# Designing a minibinder for a phage tail tape measure protein

The target is a phage tail tape measure protein from *Enterococcus faecium*, possibly just one domain of it.

Target sequence: ASESAEGMKYLAMAGFKTNQIIASMPGLLDLAKAGATDLGATSDIASDILSGFGMKPEQMSRVSDVLTATFTTANTNLTMLGETMKYVAPVARQAGMSLEETAAMAGLLGNVGINSSQAGTTLRAMVSRLAAPTGAAAKT

Starting binder: SSEEPKAVAEDAIEVGEELTEEVKNGASKERRKRALKFLVYMEILAIVIRNLGDPKLAKVLKRLEKAAKNLKKALKAAQ

Backbone model:
Amino acid sequence: ASESAEGMKYLAMAGFKTNQIIASMPGLLDLAKAGATDLGATSDIASDILSGFGMKPEQMSRVSDVLTATFTTANTNLTMLGETMKYVAPVARQAGMSLEETAAMAGLLGNVGINSSQAGTTLRAMVSRLAAPTGAAAKT
Amino acid sequence: SSEEPKAVAEDAIEVGEELTEEVKNGASKERRKRALKFLVYMEILAIVIRNLGDPKLAKVLKRLEKAAKNLKKALKAAQ
């Protein structure tokens, strides 16, 4: 109860209106529970990501869903994922990357240092596709 | 083990340095957009490696951060 009020306070301070706060709370509560992180900190992380990608308050459920899906399937946690997404959002937005594409990249890279040859193979393929020059002769 | 993150970082540094030179030499708008996407990859990789906290990776991490900074600078200058 007091945790829910704290989350609502953070969203109000971020400029969310009452109906936007109410619509956002179910996804944020699920995210906070899944991330074992208090709702205030969770709301702060999610709102910063929303702002960094230039998304409207109505899209908060999209942010909370993407974050939950990413850290529950990757070797990372909500705090680390949230800070990563917040940090790279301006460049990712400039690059034309969606929230989903950026989160997927962060999740895959979060497996670096895990004993996984498949993660390494996937990352090398991604590097090759991103780096491929316009003319093939330029590489040889 | 620390071998996999080091290898991934070294590959990213090499590619990032190539992209930096292409951008400085007048890469197309399309190529610059792909370089921006690769910069996001480099920045996320650097964060992940830093969070591992492995002292054996400190040198490659510094190199990666510098390579990412150089690419960012080149992309800003090309805008």

Every structure and change in binding described here is a computed prediction, not a measurement.

## Along the binder's second helix

Where does V8→M/R31→L/R34→L stand in predicted binding against the parent, the best design so far? Far behind, with no reliable bound pose. In the parent, V8 touches target L123, while R31 and R34 hydrogen-bond to the target backbone at R129, A131 and A132. Leucine side chains cannot make those bonds, a plausible cost, though V8→M may contribute too.

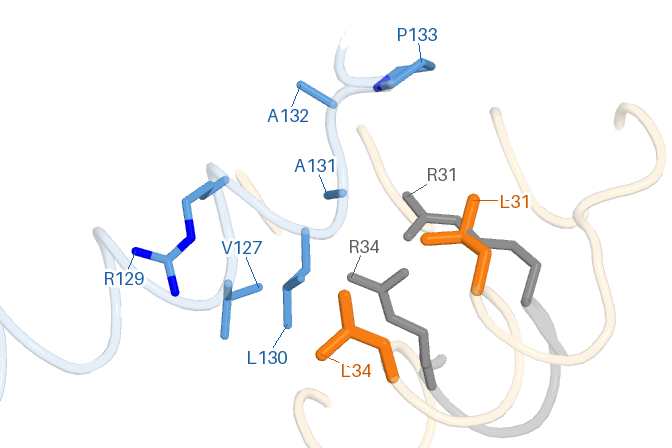
R34→L and R31→L near target R129 and A131–P133, with old side chains gray, new ones orange and target residues blue. Throughout, dashed lines are the polar contacts of just the one model drawn; the text counts only contacts that most of the models share.

Can Y41→F out-bind the parent? Yes, it is predicted to, and it becomes the new parent. The ring keeps its contacts with target M105, L109, M126 and V127 and adds L130, while binder V8 gains target R124. The ring's neighbors are all nonpolar, so tyrosine's hydroxyl probably pays a price for burial.

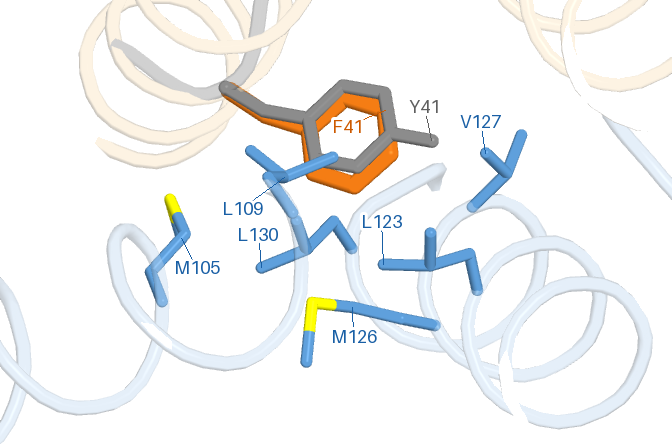
Y41→F among target M105, L109, M126, V127 and L130.

Could L36→V give the binder a tighter hold? No, the predicted hold is much looser. Leucine, on helix 2, spans target Q94 and A95, but valine reaches only A95. Binder K33 and L39 also lose target A95 and V91, respectively. A shorter side chain, less suited to helices, seems to unsettle this whole edge.

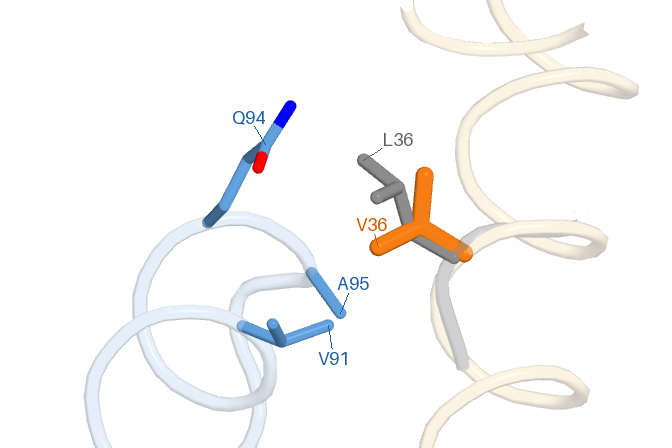
L36→V beside target V91, Q94 and A95.

Does E18→A/I44→Q/Q79→E make the association less stable? Yes, far less in the prediction, which finds no convincing complex. Binder E18 and Q79 have little contact to lose, but I44 nestles among target T84, V88, M105, A106 and L109. A polar amide in that greasy pocket is the likeliest culprit, though it is not tested alone.

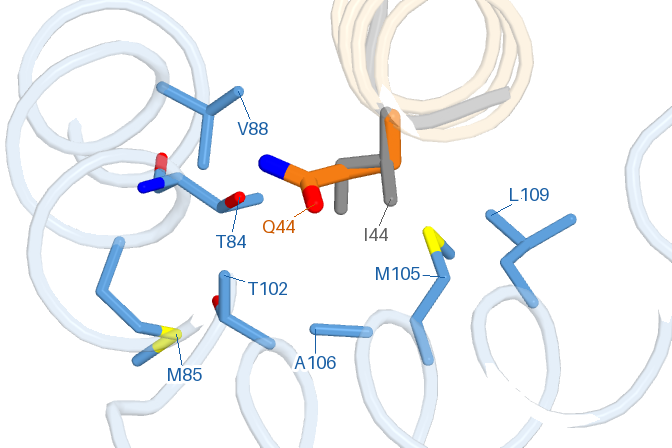
I44→Q laid onto the parent's pose, among target T84, V88, M105, A106 and L109.

How does K37→N/F38→V/L45→W compare with the parent? It is predicted to trail badly, without a dependable pose. In the parent, K37 forms a salt bridge with target E101, F38 covers target V127 and L130, and L45 rests on target L109. Losing the charge, shrinking the ring or adding tryptophan's bulk could each be responsible.

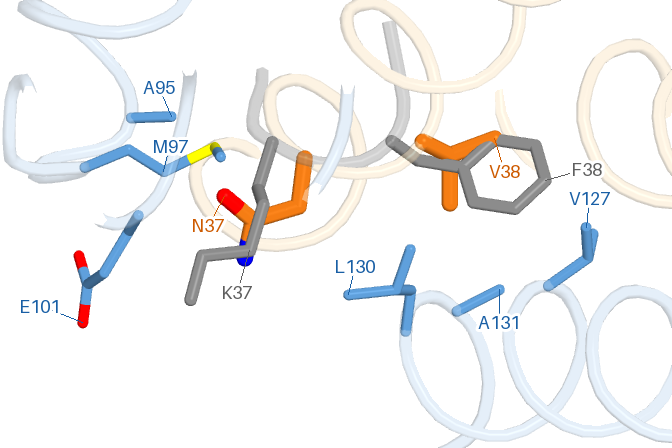
K37→N and F38→V near target M97, E101, V127 and L130.

Can the E43→L variant beat the parent? Yes, in the model it can, and it is carried forward. Both side chains lie against target Y87, so the gain probably comes from the kind of contact: leucine can cover an aromatic ring without pulling a charge away from water.

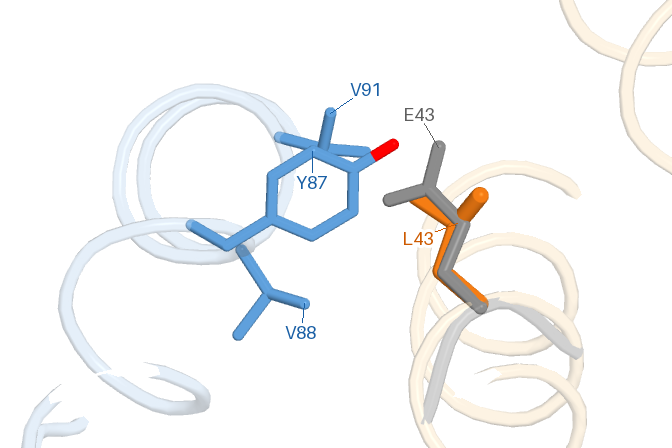
E43→L beside target Y87, V88 and V91.

## Both helices and the target's 124–130 stretch

Could A7→L tighten the grip? No, the predicted hold stays similar, so alanine remains. Either residue at this helix 1 position touches target R124, and the extra bulk finds no new partner.

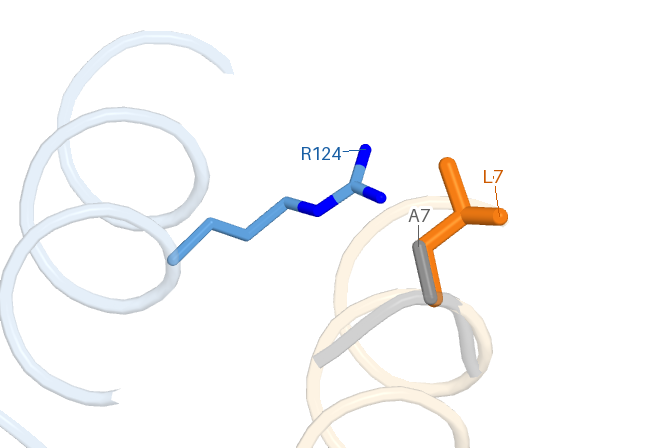
A7→L next to target R124.

Does E30→F/F38→Y/L43→E destabilize the complex? Yes, the modelled association is much less stable, and the binder adopts a different pose. Position 38 loses target V127 and L130, position 43 leaves target Y87 and only grazes L108, and position 30 has no lasting contact either way. Undoing the favorable leucine probably hurts, but the mutations cannot be separated.

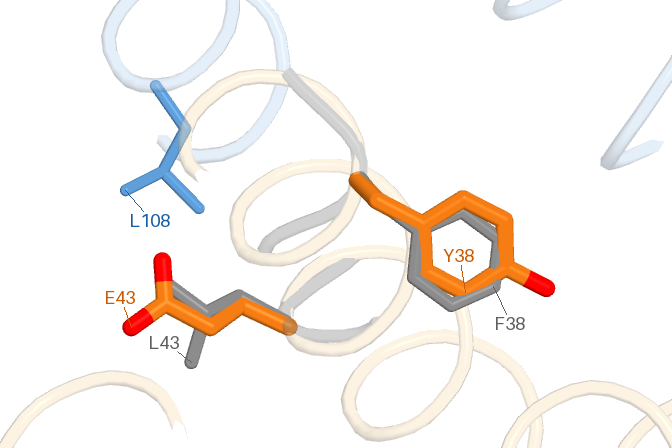
L43→E and F38→Y, with the old binder laid onto the new pose and target L108 shown.

Where does K37→R/F38→M rank for predicted binding? Ahead of the parent, which it replaces. Arginine keeps the contact with target M97 and the salt bridge to E101, and methionine still covers target V127 and L130. Nearby, binder F41 trades target L130 for L123, and binder L43 gains target V88. Flexible methionine may let the helix settle better, but this trial alone cannot assign credit.

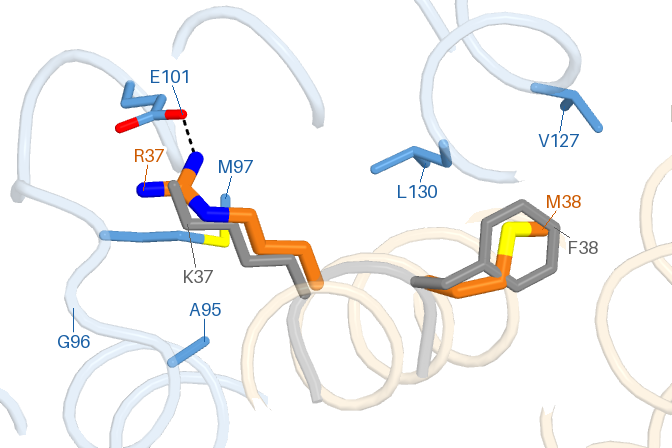
K37→R and F38→M near target M97, E101, V127 and L130.

Can S2→T/R37→N/N51→G out-bind this parent? No, it is predicted to fall far short. Binder N37 still touches target M97 but loses the salt bridge to E101, the clearest change. Positions 2 and 51 only brush the target before and after, although glycine could also weaken helix 2.

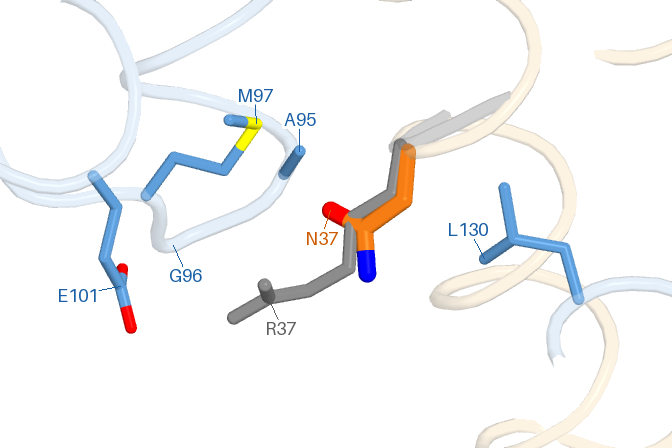
R37→N facing target M97 and E101.

## The binder's N-terminus and the neighboring helix

Could E4→F/A7→G/A12→L strengthen the hold? No, the computed hold is far looser. Binder F4 spreads over target V112, N115–S117 and G120, and L12 reaches target V127. However, position 4's backbone hydrogen bond to target N115 disappears, G7 hardly meets target R124, and binder V8 loses target L123 and R124. The new bulk and the glycine may together dislodge helix 1.

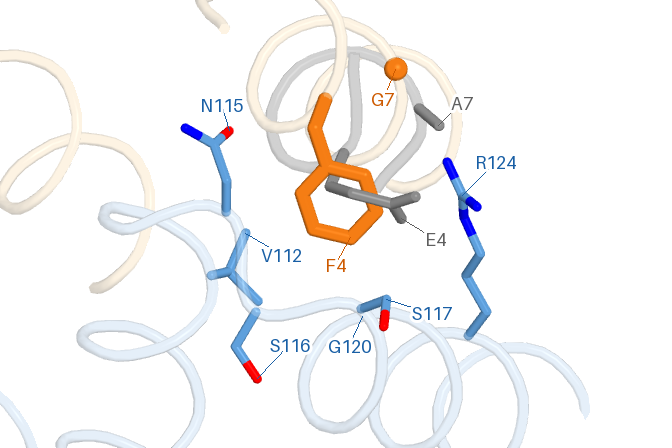
E4→F and A7→G near target V112, N115–S117, G120 and R124.

Does L39→F make the association less stable? No, predicted stability is about the same, and leucine stays. The ring lies on target V91 just as leucine does. Elsewhere, small gains and losses near the binder's N-terminus and the loss of binder I47's contact with target T84 make no clear net difference.

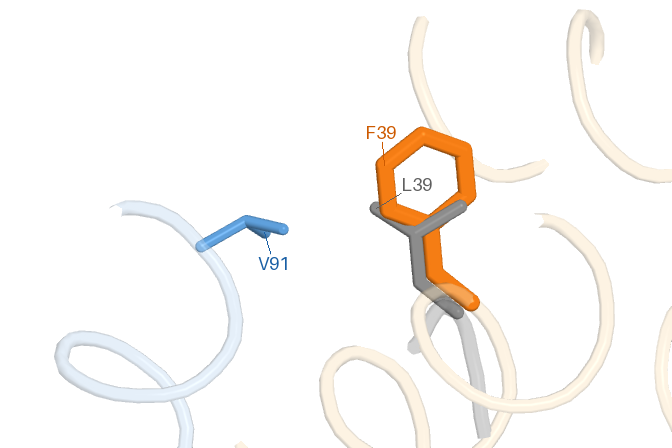
L39→F against target V91.

Where does E3→R/F41→W stand relative to the parent? Far behind in predicted binding, with no trustworthy pose. Binder E3 merely skims target N115, whereas F41 is enclosed by target M105, L109, L123, M126 and V127. Tryptophan may be too large for that pocket, though the charge reversal could also matter.

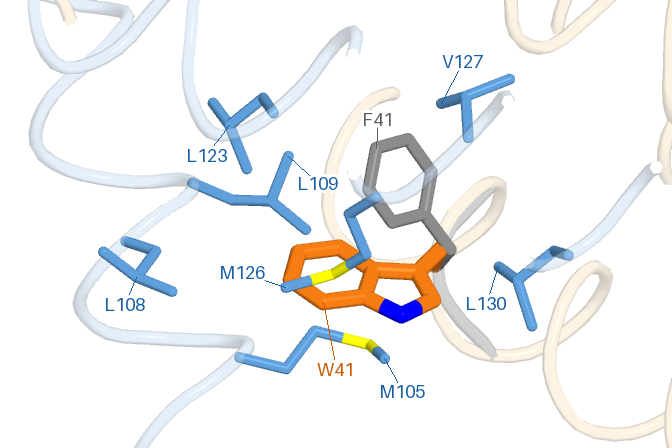
F41→W laid onto the parent's pose, among target M105, L109, L123, M126 and V127.

Can L45→K/L52→P outdo the parent? No, its predicted binding falls short. Binder K45 still meets target L109, but brings a charge to a nonpolar neighbor. Proline, which tends to disrupt helices, gives up leucine's contact with target G113. Binder R37 gains a hydrogen bond to the backbone of target A95, while the binder's N-terminal end loses contacts with target N115 and R124.

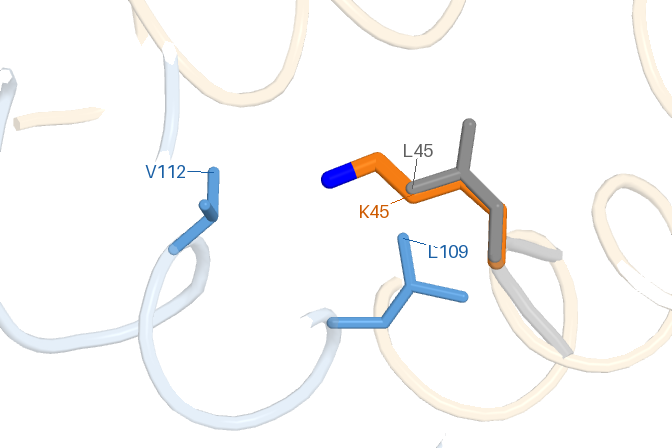
L45→K near target L109 and V112.

## Around binder positions 37 to 41

Could R37→K give a tighter hold? No, the modelled hold is similar, and arginine is kept. Lysine preserves the target M97 contact and E101 salt bridge and also touches L130. Either long, positive side chain seems to serve, which points to F38→M as the source of the earlier paired gain.

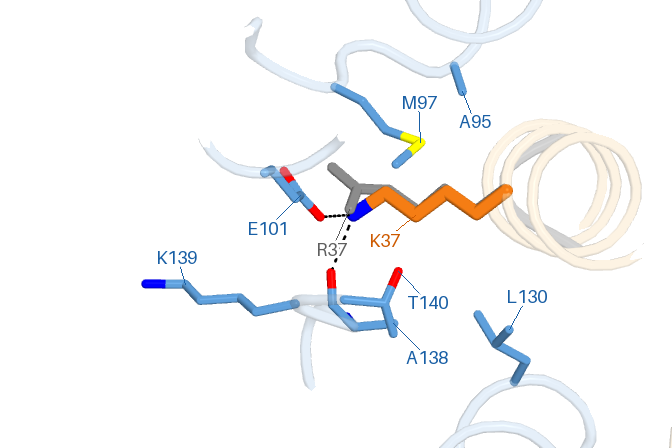
R37→K near target M97, E101 and L130.

Does R31→L/M38→Y weaken the association? Yes, it is predicted to be less stable. Binder L31 loses the hydrogen bonds to the backbone of target A131 and A132, although binder R34 picks up the one to A131. Tyrosine touches target L130 and A131 but abandons V127, as does binder V15. Both mutations have appeared in earlier losing combinations, but neither is tested alone.

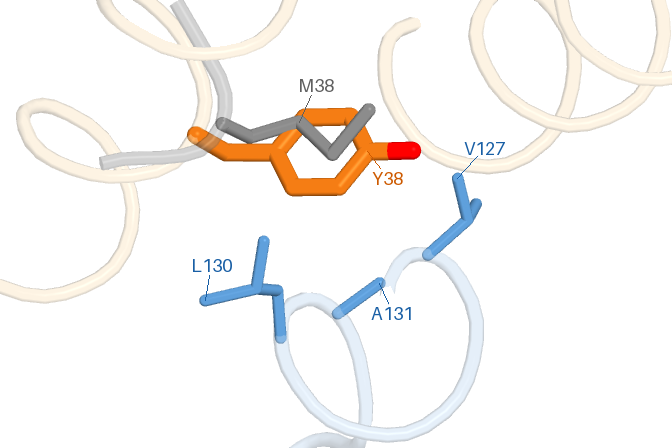
M38→Y beside target V127, L130 and A131.

How does A12→S/S28→P/F41→L compare in predicted binding? It comes out ahead and is adopted. Binder L41 keeps target M105, L109 and V127 while giving up L123 and M126. Position 12 still just grazes target V127, and loop position 28 makes no steady contact. Helix 1 gains contacts with target V112, N115 and S116, so a smaller residue at 41 may let it sit closer, but any of the three mutations could contribute.

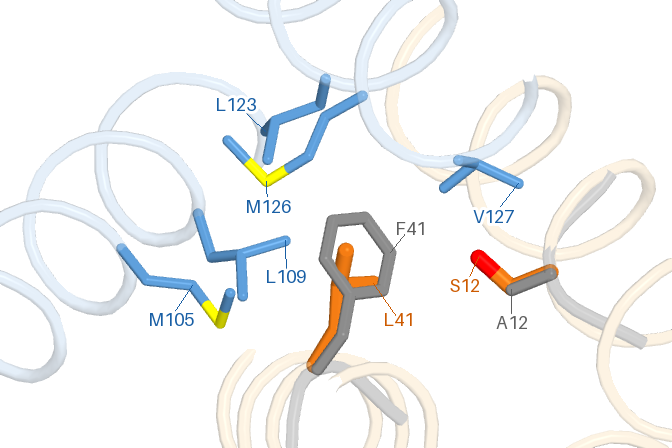
F41→L and A12→S near target M105, L109, L123, M126 and V127.

## What this target wants

That last variant is the best overall, predicted to bind far better than the start. It carries A12→S/S28→P/K37→R/F38→M/Y41→L/E43→L.

Final binder: SSEEPKAVAEDSIEVGEELTEEVKNGAPKERRKRALRMLVLMLILAIVIRNLGDPKLAKVLKRLEKAAKNLKKALKAAQ

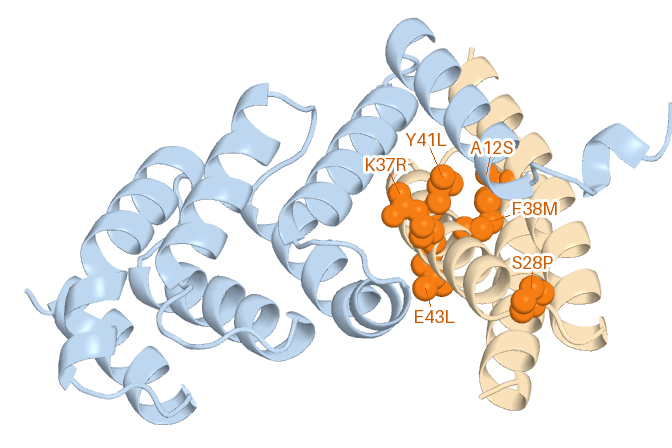
The final complex, with the target pale blue, the binder pale orange and side chains that differ from the start as orange spheres.

The predictions favor a nonpolar face on binder helix 2, built around V40, position 41, I44, L45 and V48, against target V88, M105, L109 and their neighbors. Position 41 does better with phenylalanine than tyrosine, and the best design has leucine. Leucine is preferred to glutamate at 43, against target Y87, and to valine at 36, across target Q94 and A95. Methionine appears to suit position 38, over target V127 and L130.

Around that core, the favored designs keep lysine or arginine at 37 for target E101, and arginines at 31 and 34 for the target backbone near A132. On helix 1, they retain V8, V15, the D11 salt bridge to target R124 and backbone hydrogen bonds to target N115.

Extra bulk at binder positions 7 and 39 brings no predicted benefit. On the weaker evidence of combined mutations, the predictions also favor avoiding polar side chains at 44 and 45, tryptophan at 41 and 45, tyrosine at 38, asparagine at 37, and glycine or proline within the helices.